Interface edits in a nanobody against dihydropteroate synthase

The target was dihydropteroate synthase from Verrucomicrobiota.

Target sequence: MLDFARAGHFPVILMHGIAHELPEEEAHPSAAIANWLTSHIAQIGISPERIVIDPGIGFGTTRPQDAAILADLDPLLELGLPVLIGLSRKRVVRHLYPDADRDQASAVLAHAAWRNGAAILRLHELQPLQQILAQKN

Starting nanobody, numbered sequentially: EVQLVESGGGLVQAGESLRLSCAASGSISSYVRMGWYRQPPGKQREGVAAIIFDERLTYAESVKGRFAISKANAKNTVYLQMNSLRPEDTAVYYCKVIRPLKHYWGQGTQVTVSS

Computed backbone of the complex, before any changes:
Amino acid sequence: MLDFARAGHFPVILMHGIAHELPEEEAHPSAAIANWLTSHIAQIGISPERIVIDPGIGFGTTRPQDAAILADLDPLLELGLPVLIGLSRKRVVRHLYPDADRDQASAVLAHAAWRNGAAILRLHELQPLQQILAQKN
Amino acid sequence: EVQLVESGGGLVQAGESLRLSCAASGSISSYVRMGWYRQPPGKQREGVAAIIFDERLTYAESVKGRFAISKANAKNTVYLQMNSLRPEDTAVYYCKVIRPLKHYWGQGTQVTVSS
């Protein structure tokens, strides 16, 4: 348990990671990750209002599972906590768009995640996303 | 704590419209997500539409362009406008609201669409 995080007032990111790998046959990875996060939020002793959740795209998941998470954020959103999605240059980007520029493809997927309810996007390059937002919103 | 009461369900013919209402016993401005779910006969409950706290709207693919979710904060009410109804939309419709790690459900309202 992180005692300094309990004493603070800053937001905390809780990420599902490699230490808790999903079974490869897991067909509902967003729900499995949401269940894992729910059980561990109770253990960390931090007010839920301070918690941001991150499904950990590419950490303890297969590329098809990463794609499935991005296609269905609802189980994560139903926790009622802000969802952070980090996609930039990850293997799932190349899995879904093998011939595209990685930064452009990352921005397209991040924009889709935002439209599906993600609260925070983590990217290396902002210009491609800025161009998409200027055209579509 | 929080009570949700759905209304507006009923029997209609295909192509007709219904508007569902979900009245909350408290302020809806404090919820992070508000939405509608449905359970078709013999099937699992599924999401239909939701509003999140920054006003973004989400819809199931099967209802996009036909259904519209909205809210009235002054009335503590969430709505689902259902247009161009199909027999496949027949289900019990449930209102759900969410605070961080807390979920509240209504009792449901039946919608039946005859061909």
């Amino acid at each position: 348990m992180l005692d300094f995080a309990r004493a603070g007032h800053f937001p905390v990111i809780l990420m599902h990671g490699i230490a808790h790998e999903l079974p490869e046959e897991e067909a509902h990875p967003s729900a499995a990750i949401a269940n894992w996060l729910t059980s561990h939020i109770a253990q960390i002793g931090i007010s839920p209002e301070r918690i941001v959740i991150d499904p950990g795209i590419g950490f303890g998941t297969t590329r098809p599972q990463d794609a499935a998470i991005l296609a269905d954020l609802d189980p994560l959103l139903e926790l009622g906590l802000p969802v952070l999605i980090g996609l930039s240059r990850k293997r799932v980007v190349r899995h879904l768009y093998p011939d595209a520029d990685r930064d452009q493809a990352s921005a397209v997927l991040a924009h889709a995640a935002w439209r599906n309810g993600a609260a925070i996007l983590r990217l290396h390059e902002l210009q491609p996303l800025q161009q998409i937002l200027a055209q579509k919103n | 704590e929080v009570q949700l009461v759905e209304s507006g369900g009923g029997l209609v013919q295909a192509g007709e419209s219904l508007r569902l209402s979900c009245a909350a016993s408290g302020s809806i401005s404090s919820y992070v997500r508000m939405g509608w779910y449905r359970q078709p006969p013999g099937k699992q409950r599924e999401g239909v539409a939701a509003i999140i706290f920054d006003e973004r709207l989400t819809y199931a693919e099967s209802v996009k362009g036909r259904f519209a979710i909205s809210k009235a904060n002054a009335k503590n009410t969430v709505y689902l406008q259902m247009n161009s109804l199909r027999p496949e939309d027949t289900a019990v419709y449930y209102c759900k609201v969410i605070r961080p790690l807390k979920h509240y459900w209504g009792q449901g309202t039946q919608v039946t669409v005859s061909s």

All structures and outcomes described here were computed, not measured.

1. The first step combined R33K, R56L, P100I and H103F. Binder Arg33 formed a salt bridge with target Asp74, Arg56 hydrogen-bonded to the target backbone at Trp114 and Ala118, and His103 did so at Glu78. Binder Pro100 made only glancing contact. Introducing these edits lowered predicted binding, so the starting design remained the parent, the best design so far. No reliable pose emerged to explain the loss.

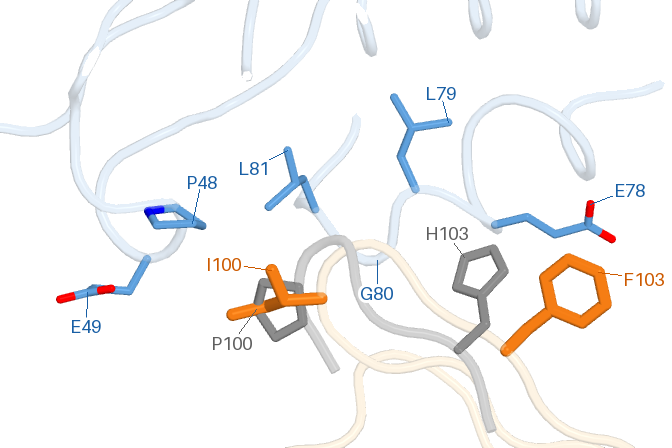
P100I and H103F near target Pro48 and Glu78 to Leu81, with old side chains gray, new ones orange and target residues blue. Only one of the repeated predictions is pictured each time, with dashes for its possible hydrogen bonds; a bond that most other predictions lack is treated as absent in the text.

2. The next edits were R56V, K96N, R99M and L101R. Besides Arg56, they replaced binder Lys96, paired with target Glu78; Arg99, which grazed the surface; and Leu101, nestled against target Ile41, Pro48 and Leu81. According to the model, the set likely diminished binding. The pose was uncertain, but removing a salt bridge and putting charge into a nonpolar patch were plausible costs.

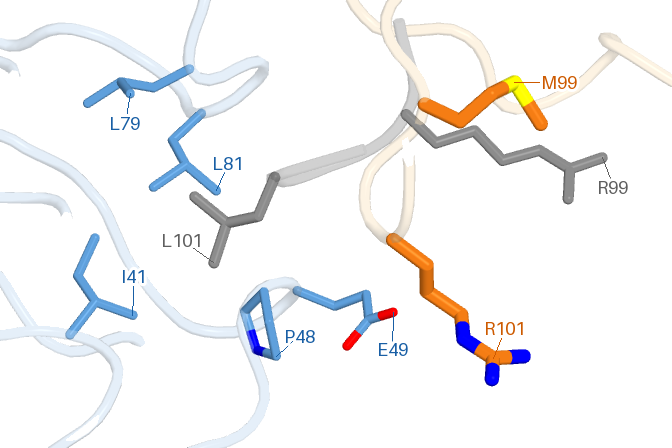
L101R and R99M, laid onto the parent's pose, near target Ile41, Pro48, Leu79 and Leu81.

3. This step made V32R, I98T and P100N. Binder Val32 lay against target Gly80 and Ile98 against target Glu78, while Pro100 skimmed the surface nearby. The mutant looked like an improvement in the prediction and became the parent. Binder Arg32 reached across target Gly80, Leu81 and Pro82, and Thr98 met target Leu79 and Gly80. Binder Asn100 contacted target Pro48 and Glu49 and formed a backbone-to-backbone hydrogen bond with Gly80. Replacing proline, which lacks an amide hydrogen, may have allowed that bond, although no edit was tested alone.

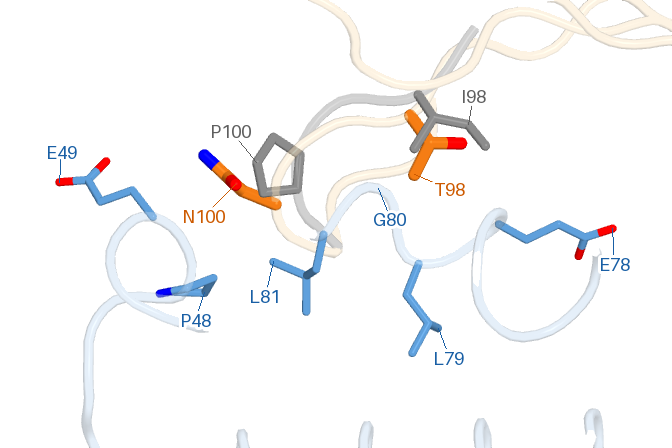
P100N and I98T beside target Pro48, Glu49 and Glu78 to Leu81.

4. R99Y, N100V and L101I altered the binder's CDR3 loop, where Arg99 brushed target Gly80, and Asn100 and Leu101 paired with the target backbone at Gly80 and Leu79. Introducing them sharply lowered predicted binding. No dependable pose resulted. Two adjacent beta-branched residues, bulky near the main chain, may have disturbed the pairing.

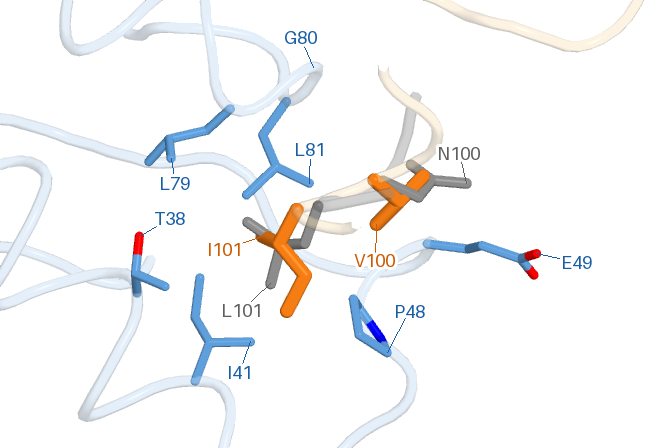
N100V and L101I near target Ile41, Pro48, Leu79 and Gly80.

5. R33Y, M34L, F53N and H103Q came together. Binder Arg33 contacted target Asp74, Leu77 and Glu78, and Phe53 rested on target Ala119; binder His103 now touched only lightly, and Met34 had no stable contact. The model indicated that the edits likely enhanced binding, and all were kept. Binder Tyr33 gave up the salt bridge but stayed against target Leu77 and Glu78. Binder Asn53 and Thr98 gained hydrogen bonds to the target backbone at Gly117 and Glu78, respectively, which may have outweighed that loss.

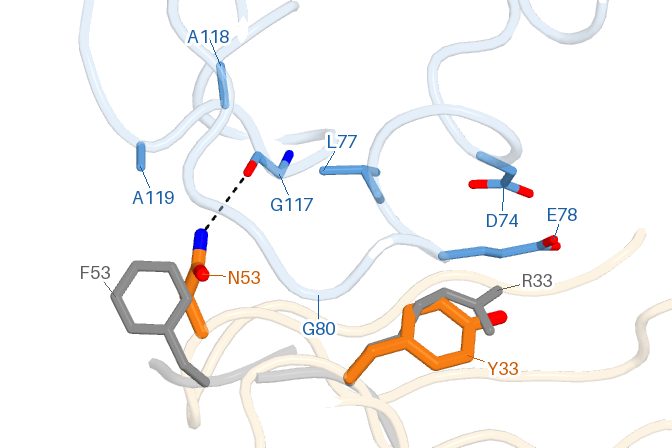
R33Y and F53N with target Asp74, Leu77, Glu78, Gly117 and Ala119.

6. Y33V, N53S and N100F replaced the binder's ring on target Leu77, its hydrogen-bond partner for target Gly117 and its asparagine beside target Pro48. The modelled mutant looked like a setback. Binder Phe100 preserved the existing contacts, but Val33 lost target Leu77, Ser53 lost its hold, and binder Tyr37 no longer bonded to target Glu78. The shorter side chains probably lacked the necessary reach.

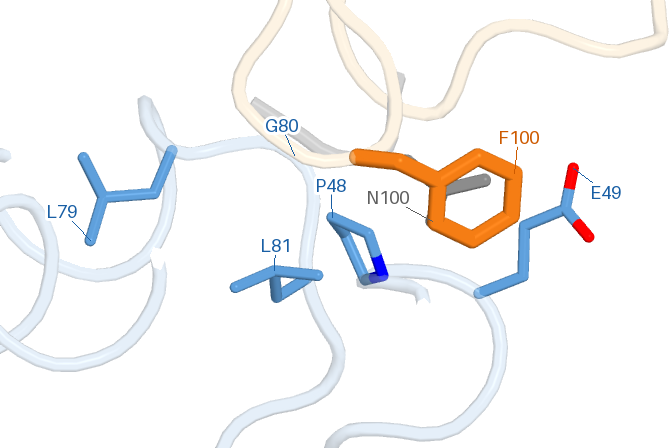
N100F beside target Pro48, Glu49, Gly80 and Leu81.

7. R99H and L101I changed the peripheral binder Arg99 and the leucine lying among target Ile41, Pro48, Leu79 and Leu81. Introducing the pair reduced computed binding. Binder Ile101 kept the backbone bond but lost packing against target Pro48 and Leu79, while His99 remained marginal. This suggested that shape mattered at position 101 as well as hydrophobicity.

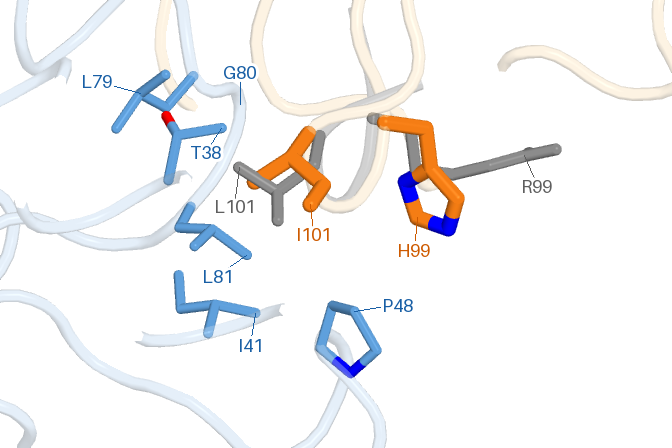
L101I and R99H near target Ile41, Pro48 and Leu79 to Leu81.

8. K96Y and N100D replaced the lysine paired with target Glu78 and the asparagine against target Pro48, Glu49 and Leu81. By the model's account, binding likely fell steeply. The binder could not be placed with confidence. Removing a positive charge and adding a negative one, each beside a target glutamate, was probably unfavorable.

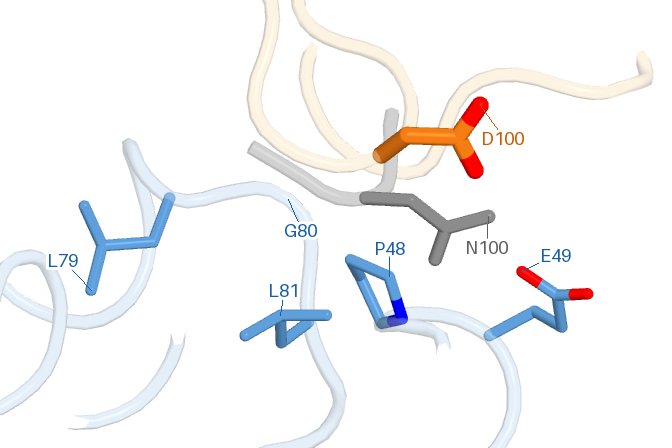
N100D, laid onto the parent's pose, near target Pro48, Glu49 and Gly80.

9. The next step made Y33W and T58K. Binder Tyr33 covered target Leu77 and Glu78, whereas Thr58 scarcely reached target Asp74 and Asn116. The mutant appeared to improve predicted binding and became the parent. The larger ring of binder Trp33 extended to target Asp74, with which binder Lys58 formed a salt bridge. Either the broader packing or the charge pairing could have supplied the gain.

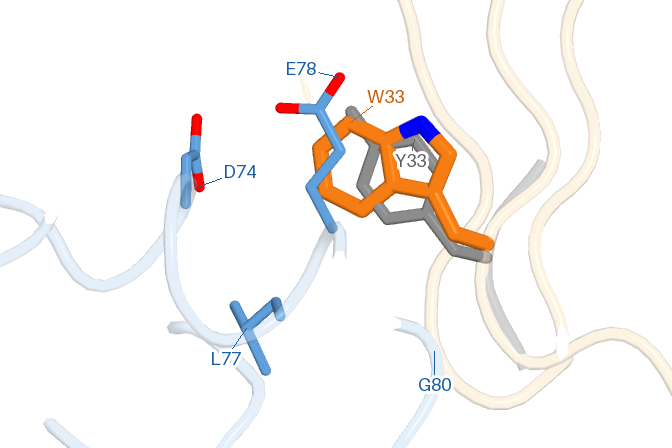
Y33W with target Asp74, Leu77, Glu78 and Gly80.

10. R32P, W33Y, R99L and N100D followed. Binder Arg32 lay along target Gly80 to Pro82, Trp33 on the target's Asp74 helix and Asn100 beside target Glu49, with binder Arg99 at the margin. Introducing the edits greatly lowered predicted binding and left no trustworthy pose. As in step 8, target Glu49 may have repelled binder Asp100, though the other edits could also have contributed.

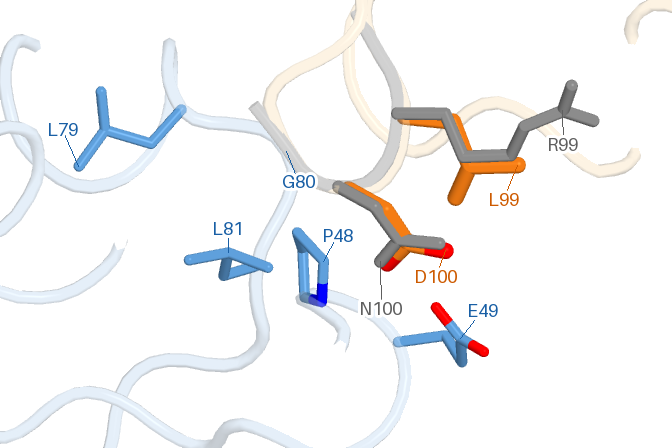
N100D and R99L near target Pro48, Glu49 and Leu79 to Leu81.

11. I52D alone replaced a binder isoleucine resting on target Leu77. The model suggested that it likely weakened binding. Binder Asp52 only grazed target Gly117, and neighboring Asn53 lost its hydrogen bond there. A short, charged side chain was presumably a poor partner for the target leucine.

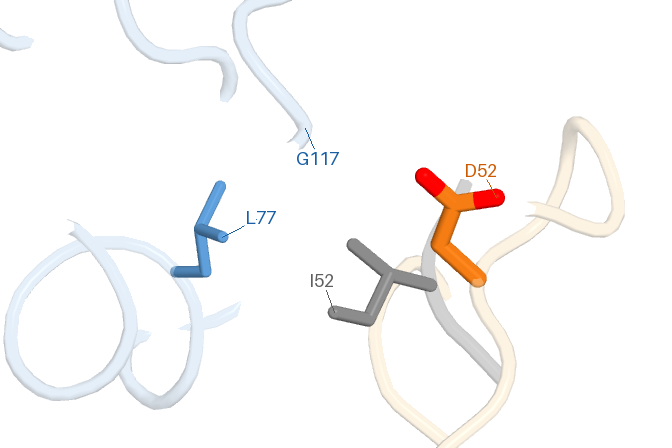
I52D beside target Leu77 and Gly117.

12. K96P changed only the binder lysine that bridged to target Glu78. In the prediction, this looked like a large step backward. Binder Pro96 made no lasting contact, and Arg32 shifted from target Gly80, Leu81 and Pro82 to Ala119. The missing salt bridge probably mattered, as every variant lacking Lys96 fared worse, but proline may also have distorted the base of CDR3.

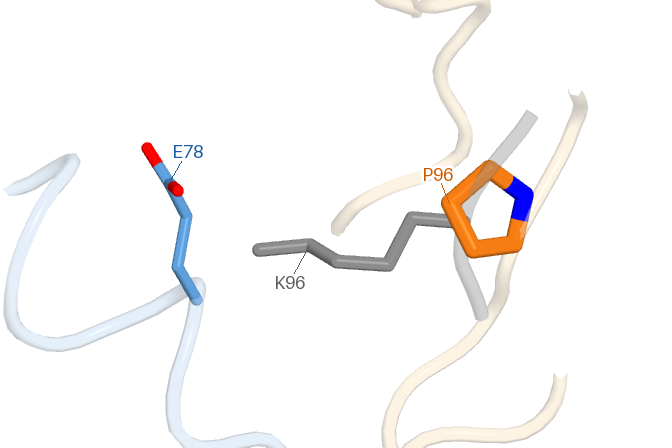
K96P with target Glu78.

13. This step combined K58I, T98S, R99Q and N100M. Binder Lys58 paired with target Asp74, Thr98 lay along target Glu78 to Gly80, and Asn100 met target Pro48, Glu49 and Leu81; binder Arg99 hardly touched. Introducing the set lowered expected binding substantially. The hydrogen bonds from positions 98 and 100 survived, but the Asp74 salt bridge, the threonine's packing and position 100's contact with target Leu81 disappeared. These losses may have added up.

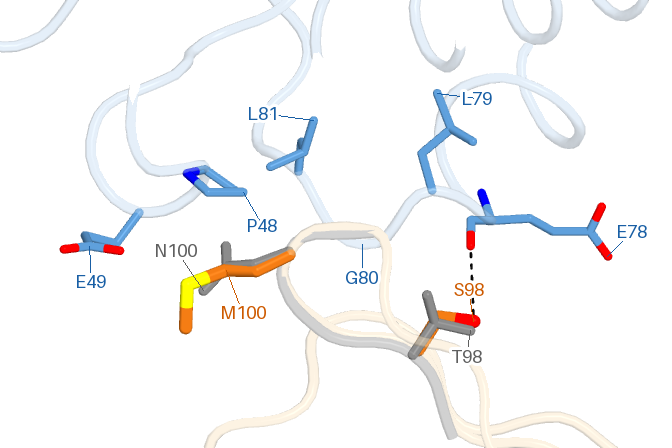
N100M and T98S near target Pro48, Glu49 and Glu78 to Leu81.

14. L101Y replaced the binder leucine seated among target Ile41, Pro48, Leu79 and Leu81. As modelled, the edit likely diminished binding. Binder Tyr101 retained the backbone bond but no longer packed against either target leucine. Its long, flat ring apparently fitted this patch less well.

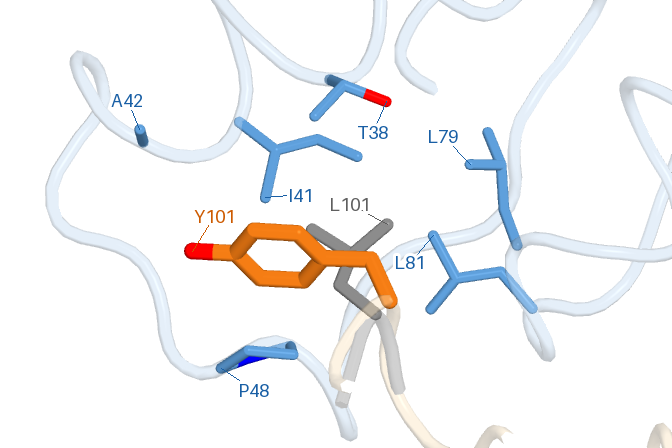
L101Y among target Ile41, Pro48, Leu79 and Leu81.

15. E55D shortened a binder CDR2 residue with no persistent target contact. The mutant looked like a gain in computed binding and was carried forward. Binder Asp55 also stayed out of steady contact, but Ile52 and Arg56 now met target Gly117, and Arg56 regained a hydrogen bond to target Ala118. An indirect effect on the loop was possible, though the contacts did not establish the cause.

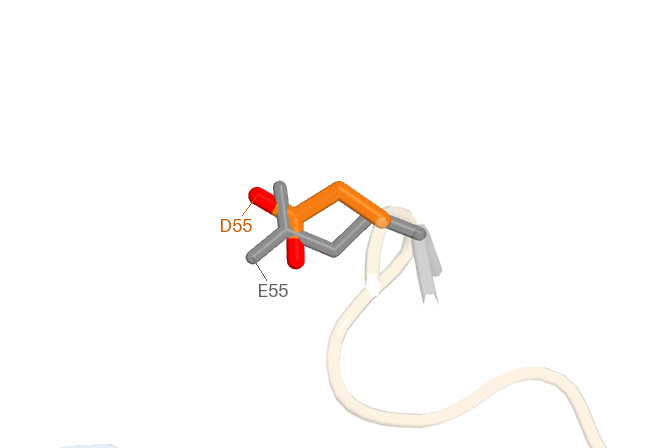
E55D, with no target residue close enough to draw.

16. W33R and N100I replaced the ring spanning target Asp74, Leu77 and Glu78 and the residue bonded to the backbone of target Gly80. Introducing them markedly reduced predicted binding. Binder Arg33 formed salt bridges with both acids but lost the ring's packing, and binder Ile100 and Thr98 lacked the parent's hydrogen bonds to the target backbone. The new charge pairs apparently could not compensate.

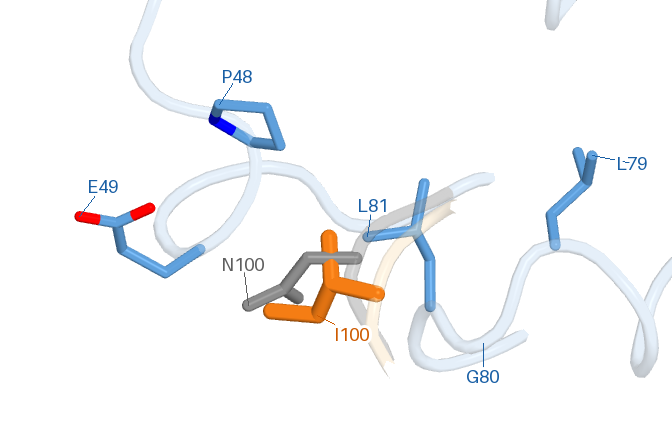
N100I beside target Pro48, Glu49, Gly80 and Leu81.

17. R56P replaced the binder arginine that lay against target Trp114, Arg115 and Gly117 and bonded to the backbone of Trp114 and Ala118. From the model, the edit likely weakened binding. Binder Pro56 touched only target Arg115, probably because it had neither arginine's reach nor its hydrogen-bond donors.

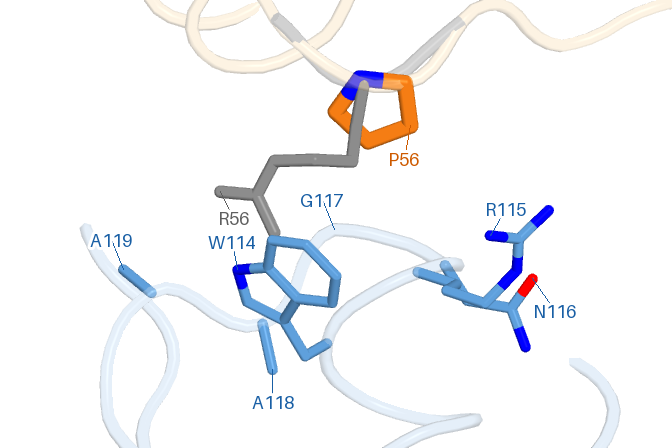
R56P near target Trp114 to Ala119.

The best design came from step 15 and carried V32R, R33W, M34L, F53N, E55D, T58K, I98T, P100N and H103Q. It was predicted to bind far better than the start, with a confidently modelled interface.

Final sequence: EVQLVESGGGLVQAGESLRLSCAASGSISSYRWLGWYRQPPGKQREGVAAIINDDRLKYAESVKGRFAISKANAKNTVYLQMNSLRPEDTAVYYCKVTRNLKQYWGQGTQVTVSS

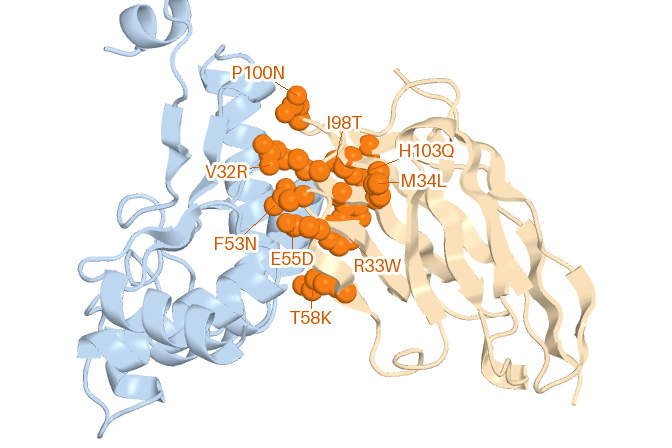
The final complex, with the target pale blue, the binder pale orange and side chains that differ from the start as orange spheres.

Overall, the predictions favored a binder that followed the target backbone from Glu78 to Gly80, hydrogen-bonding through binder Thr98, Asn100 and Leu101. Leucine at 101 fitted the target's Ile41, Pro48, Leu79 and Leu81 patch best among the residues tried. Binder Trp33 and Ile52 supplied a broad ring and an aliphatic side chain over target Leu77, and the long binder Arg32 covered target Gly80 to Pro82. Target Asp74 and Glu78 were matched by binder Lys58 and Lys96, with Tyr37 adding a hydrogen bond to the glutamate. The donors on binder Asn53 and Arg56 engaged the target backbone between Trp114 and Ala118.

The predictions disfavored proline at binder positions 56 and 96, aspartate at 52 and tyrosine at 101. With less certainty, because the edits came in groups, they also disfavored giving up the ring at 33 or replacing Asn100, including with an acid beside target Glu49.